# Mutating a minibinder against a DUF3598 domain-containing protein

The target is a DUF3598 domain-containing protein from Cyanophyceae.

Target sequence: MSEIANYQVFPKHVGHWEGTVRFLDAQLQETKHYKINQEFAAVAGKWVITNTYGFADGTSLTHSFDVIPTGKGQVEVHSTEARFSETRMKAGEYGEDTVIFQVINSTTGHIQESETITLIQENSAALPQKRVRTAQLFQPDGVFKGLLVIEERRIS

Starting binder sequence: GETIVEKLLKAMEELAKKVDPEAAKEIKKLRKRMQKLYQIFGDDDGTIADILQALRDFAKEYPKYKDKVKDAVKEQLDEEEQKKLAELAKKI

All structures here are computed, so read each effect on binding as a prediction rather than a measurement.

## K36L and G46D

The predicted effect of K36L and G46D is a large reduction in binding relative to the starting design, our first parent. In binder helix 2, K36 rests against target F55, forms a salt bridge with target D57 and hydrogen-bonds to target T59. Leucine can make neither polar interaction. Meanwhile, G46D adds a charge to helix 3 where the binder only grazes target R83. The mutant cannot be placed reliably on the target, and either change could be responsible.

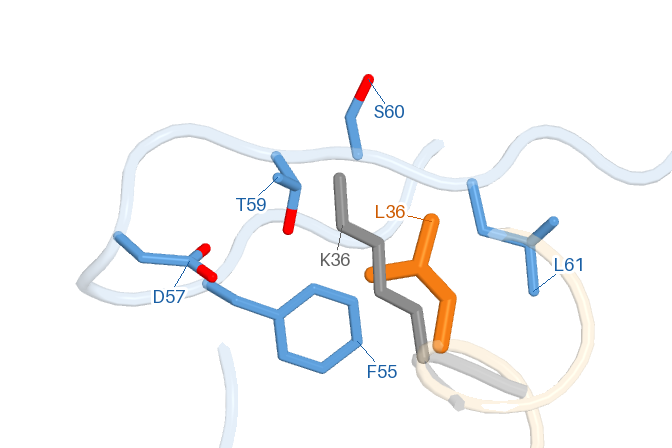
K36L beside target F55, D57, T59 and L61, with the old side chain gray, the new one orange and the target's residues blue. In every panel, a dashed line is a polar contact in that particular model; the text follows the consensus of the predictions, so the two can differ.

## F41Q and D50T

The F41Q and D50T form is predicted to perform far worse than the parent. Binder F41 lies against target H63 and R83, while binder D50 engages that same arginine through packing, a salt bridge and a hydrogen bond to its backbone. Removing both the ring and the negative charge plausibly undermines this patch, though the modelled complex is too uncertain to show how.

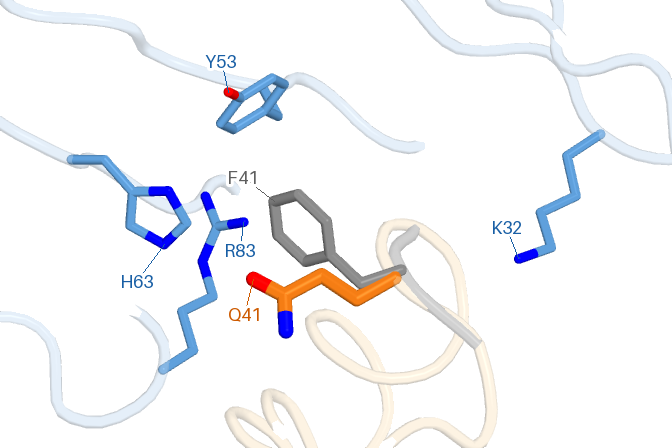
F41Q with target K32, Y53, H63 and R83.

## R33Q

Predicted affinity after R33Q stands about level with the parent's. The binder's arginine, in helix 2, leans on target L61, whereas glutamine makes no lasting contact. Binder D45 also leaves target P140. Both contacts appear dispensable, but with no gain the parent stays.

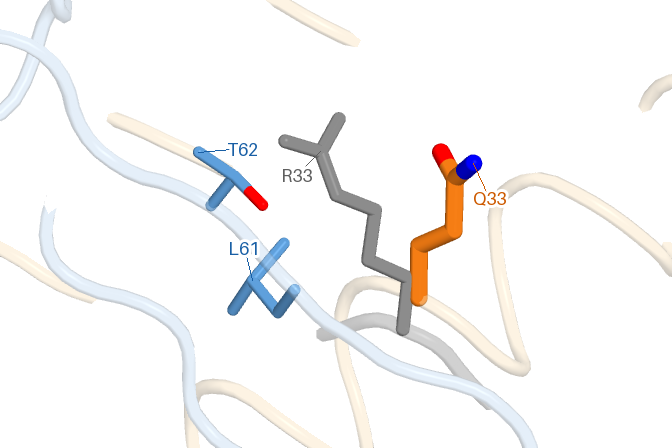
R33Q near target L61 and T62.

## I40L

The I40L variant is predicted to bind better and becomes the parent. Both side chains, in binder helix 2, nestle against the target's aromatic Y34, Y53 and F55, with a backbone hydrogen bond to target K32. The unchanged contacts do not explain the gain. Leucine branches farther from the backbone than isoleucine, so it may fit the rings more comfortably, and it generally suits a helix better.

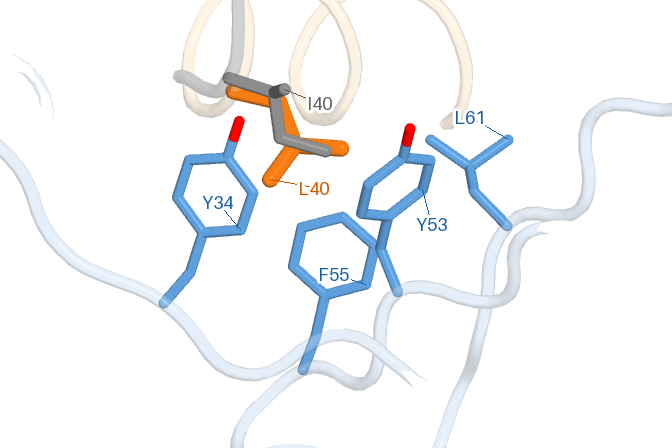
I40L among target Y34, Y53, F55 and L61.

## L40P and D44L

With L40P and D44L, the binder is expected to bind far less readily, and no dependable bound arrangement emerges. Proline lacks the backbone NH that a helix uses for hydrogen bonding, so it may distort helix 2 where it meets the target's aromatic cluster. In binder helix 3, D44L removes the charge that forms salt bridges with target R83 and K145. The two effects cannot be separated.

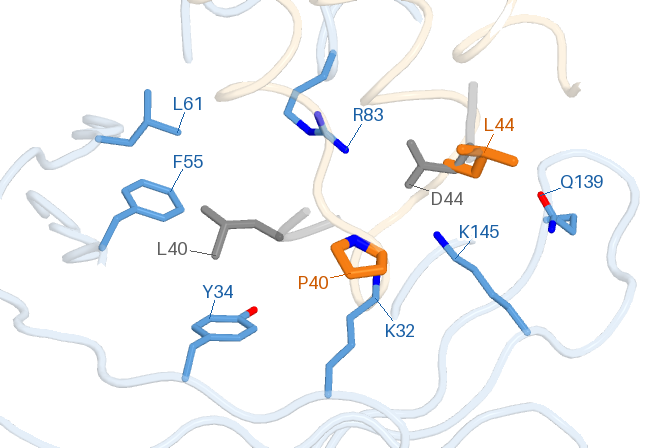
L40P and D44L, laid onto the parent's pose, with target K32, Y34, F55, R83 and K145.

## K36Y and L40S

For K36Y and L40S, the prediction is a steep decline from the parent, again without a trustworthy pose. In this parent, binder K36 touches target F55 and L61 and pairs with target D57. Tyrosine cannot supply its positive charge, and serine is small and polar where binder L40 covers aromatic rings. Together they probably weaken the whole grip of helix 2.

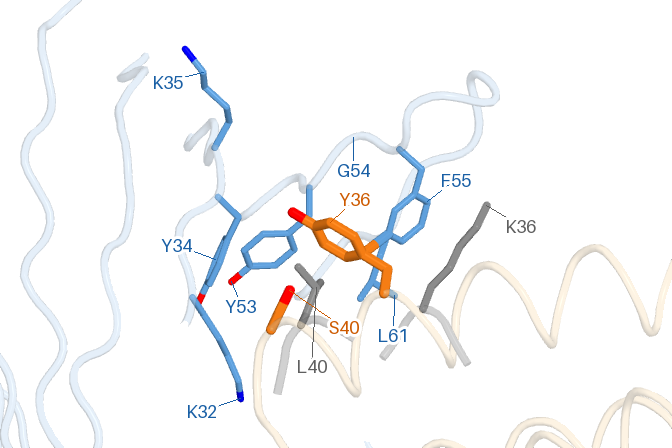
K36Y and L40S with target K32, Y34, Y53, F55 and L61.

## Q39E

The computed effect of Q39E is neutral, so the parent is retained. Binder Q39, in helix 2, rests on target F55. Glutamate gives up that contact, and a backbone hydrogen bond to target K32 appears instead. The exchange may simply balance out, and the added charge finds no salt bridge.

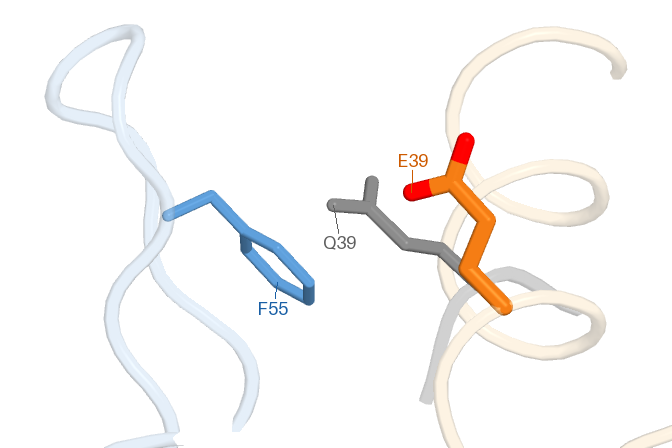
Q39E beside target F55.

## L37F and Q53K

The design carrying L37F and Q53K performs worse than the parent in the prediction. In binder helix 2, phenylalanine keeps the contact that L37 makes with target L61 and also reaches target H63. In helix 3, lysine sits against target A82, as Q53 does. These contacts do not account for the decline, a reminder that touching more of the target need not mean fitting it better.

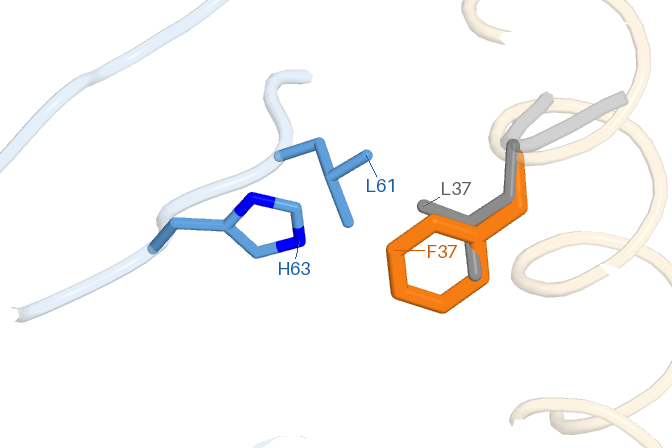
L37F beside target L61 and H63.

## K32R and G46A

Modelled affinity after K32R and G46A stands above the parent's, and both mutations are carried forward. Neither lysine nor arginine at binder position 32 holds a steady contact with the target. At binder position 46, alanine presses against target R83, which glycine only brushes. Its methyl group may fill a small gap and steady helix 3, though neither mutation is tested alone. The gain comes even though binder D44 loses its salt bridge to target R83.

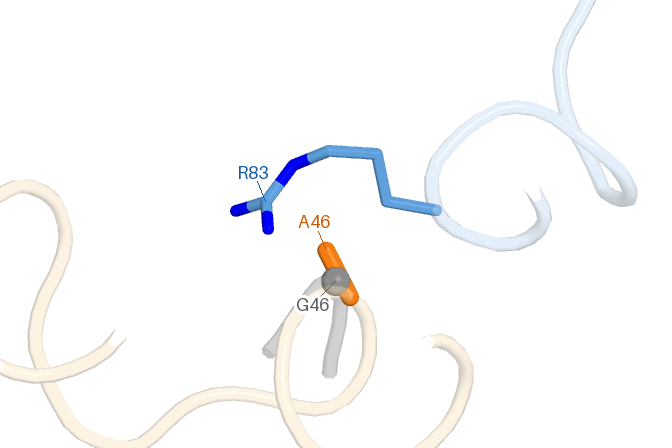
G46A next to target R83.

## R33Q and L40W

The R33Q and L40W variant is predicted to bind much worse. Binder Q33 again loses touch with target L61. Tryptophan at binder position 40 retains target K32, Y34 and F55 as partners but misses Y53. Three other binder-to-target contacts vanish: Q39 with F55, F41 with R83, and D44 with K145. Since R33Q alone is neutral in an earlier parent, the likelier cause is the bulky tryptophan shifting the interface.

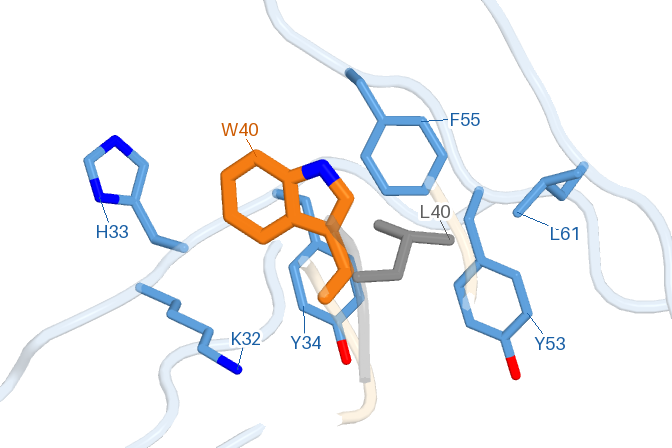
L40W with target K32, Y34, Y53, F55 and L61.

## L40F and F41D

Given L40F and F41D, the binder is expected to engage the target far less readily. Binder F40 still meets the target's three aromatic rings but loses the backbone hydrogen bond to target K32. Binder D41 trades packing against target Y53, H63 and R83 for a salt bridge with R83 and a backbone hydrogen bond to target K145. Binder Q39, D44 and K91 each lose a contact too. The new charge pair may be poor compensation for the ring, although L40F could also be costly.

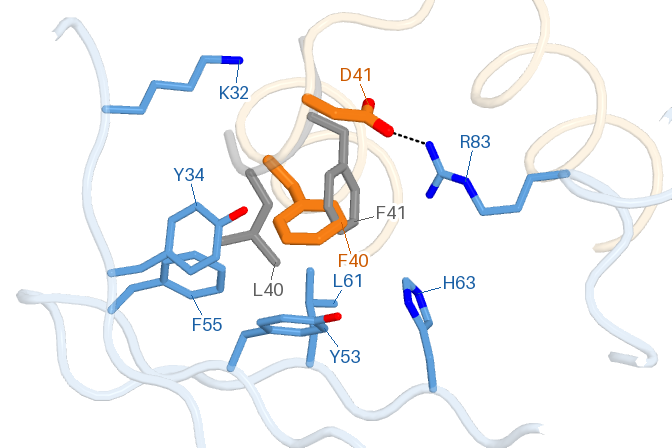
L40F and F41D with target K32, Y34, Y53, F55, H63 and R83.

## R33L

For R33L, the calculation gives a decline from the parent. Leucine scarcely reaches target L61, while binder Q39 leaves target F55 and binder K91 loses its backbone hydrogen bond to target S85. Reduced contact with L61 is unlikely to be the whole explanation, because glutamine loses it without penalty. This binder position may simply prefer a polar side chain.

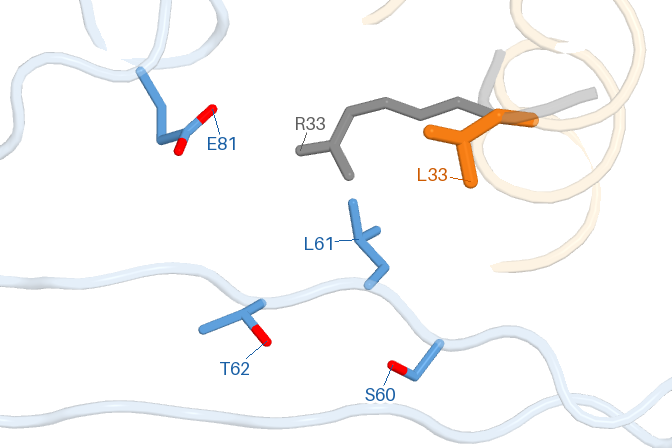
R33L near target S60, L61, T62 and E81.

## G42D and A49K

The predicted effect of G42D and A49K is an improvement, making this design the parent. In the binder loop after helix 2, G42 only skims target K32, whereas D42 makes a backbone hydrogen bond with target K145. In binder helix 3, K49 preserves alanine's packing against target A82 and adds a salt bridge to target E86. Lysine suits such a spot, with a hydrocarbon stem for packing and a charged tip for pairing, but the credit cannot be divided between the mutations.

Nearby, binder Q39 and F41 gain backbone hydrogen bonds to target K32 and K145, respectively. Binder Q39 leaves target F55, and binder D44 no longer pairs with target K145.

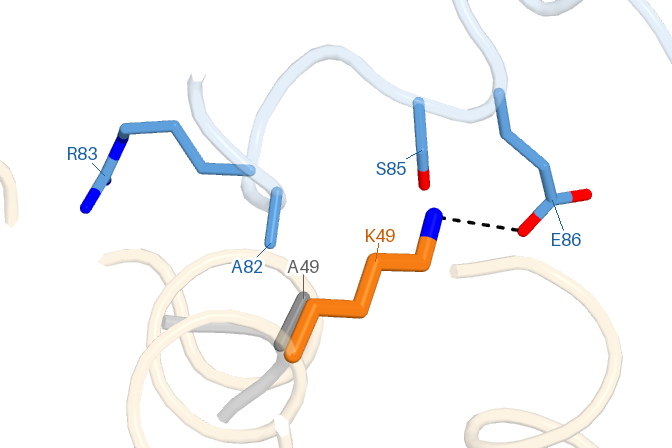
A49K with target A82, R83, S85 and E86.

## Q39E and Y65D

The Q39E and Y65D form is predicted to perform on a par with the parent and is not kept. Binder position 39 retains its backbone hydrogen bond to target K32, and position 65, in a binder loop, has no persistent target contact either way. Neither added charge finds a partner on the target, which may explain the indifference.

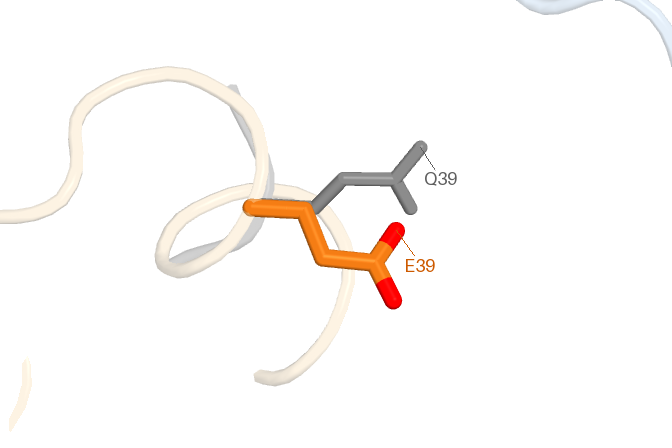
Q39E, with no target residue close enough to be drawn.

## L40F and A46T

Computed affinity after L40F and A46T stands far below the parent's. Binder F40 stays against target Y34 and F55 but loses Y53. Binder T46 keeps alanine's packing on target R83 and adds a hydrogen bond to it. Elsewhere, binder R33 gains a hydrogen bond to the backbone of target T62, and binder D42 loses its bond to target K145. Poor fit of the larger ring could outweigh the new bonds, as could threonine's lower preference for helices.

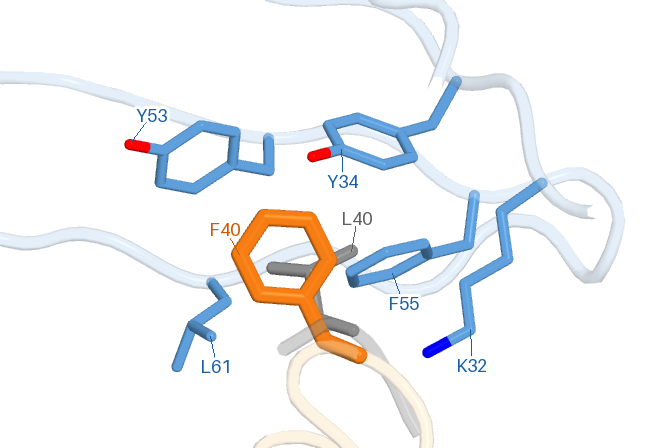
L40F with target K32, Y34, Y53, F55 and L61.

## L40F and K91L

The L40F and K91L variant is expected to bind much more weakly. This time binder F40 keeps all of leucine's partners. In binder helix 5, L91 retains lysine's contacts with target S85 and E86 except for the E86 salt bridge, and binder K49 gains a hydrogen bond to the backbone of S85. The lost charge pair may matter. Still, every design containing L40F is predicted to fare far worse, which casts suspicion on phenylalanine even though it is never tested alone.

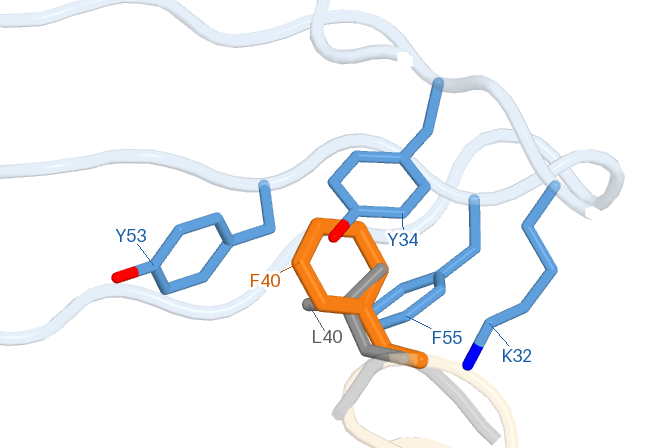
L40F against target K32, Y34, Y53 and F55.

## L40S and Q53E

Carrying L40S and Q53E, the binder is predicted to bind far less readily. Binder S40 touches only target F55, losing K32, Y34 and Y53, although binder F41 now reaches target Y34. Binder E53 still lies against target A82 but brings a negative charge close to target E81. An underfilled aromatic cluster and charge repulsion are both plausible contributors.

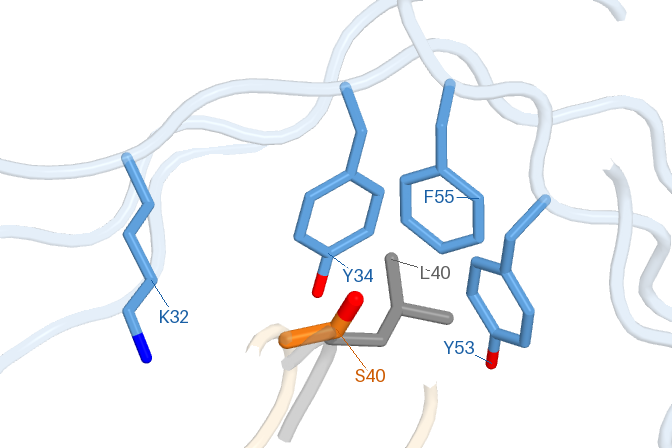
L40S with target K32, Y34, Y53 and F55.

## R33Y and T47Y

For R33Y and T47Y, the prediction is a large drop from the parent. Binder Y33 lies on target L61 as arginine does, and Y47 in helix 3, like threonine, hardly contacts target R83. Binder L40 picks up target L61, but the backbone hydrogen bonds from binder L40 to target K32 and from binder F41 to target K145 disappear. The added bulk may nudge helix 2 out of position without gaining a new partner for either ring.

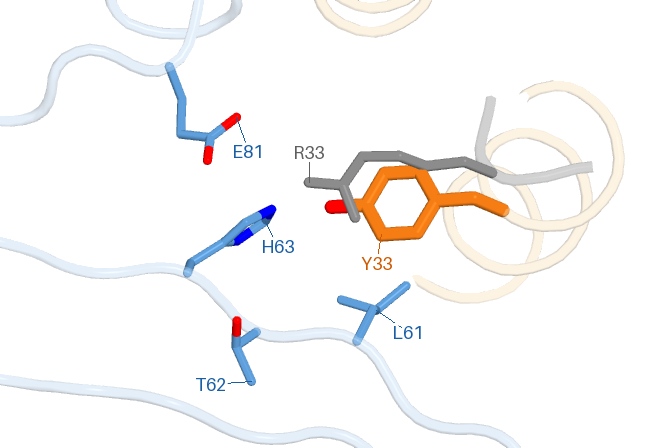
R33Y near target L61, T62, H63 and E81.

## The best design

The best design combines K32R, I40L, G42D, G46A and A49K. It is predicted to bind far better than the starting design, and its interface is modelled with confidence.

Final binder sequence: GETIVEKLLKAMEELAKKVDPEAAKEIKKLRRRMQKLYQLFDDDDATIKDILQALRDFAKEYPKYKDKVKDAVKEQLDEEEQKKLAELAKKI

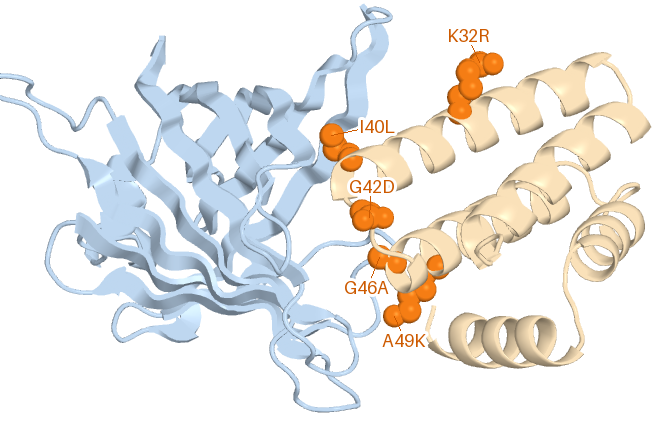
The whole final complex, with the target pale blue, the binder pale orange and the side chains that differ from the start as orange spheres.

## What this target wants from a binder

On the target's strands, the predictions favor a medium-sized aliphatic side chain against Y34, Y53 and F55. Leucine at binder position 40 is the only substitution shown to help on its own. Around it, the best design keeps binder F41 against target Y53 and H63, binder L37 against target L61, and binder K36 paired with target D57. Backbone hydrogen bonds link binder positions 39 to 42 with target K32 and K145.

Along the target loop from E81 to E86, the predictions favor close packing and complementary charge: binder A46 and D50 at target R83, neutral binder Q53 at target A82, and binder K49 and K91 at target E86. This evidence comes from paired mutations, so individual contributions are less certain.

The predictions argue against proline, serine or large aromatics at binder position 40, and against leucine at position 33, where arginine or glutamine serves. With the same caution about pairs, they discourage removing the ring of binder F41, neutralizing binder K36, D50 or K91, or adding negative charge near target E81. Binder positions 39 and 65 appear to tolerate acidic residues, with no predicted gain.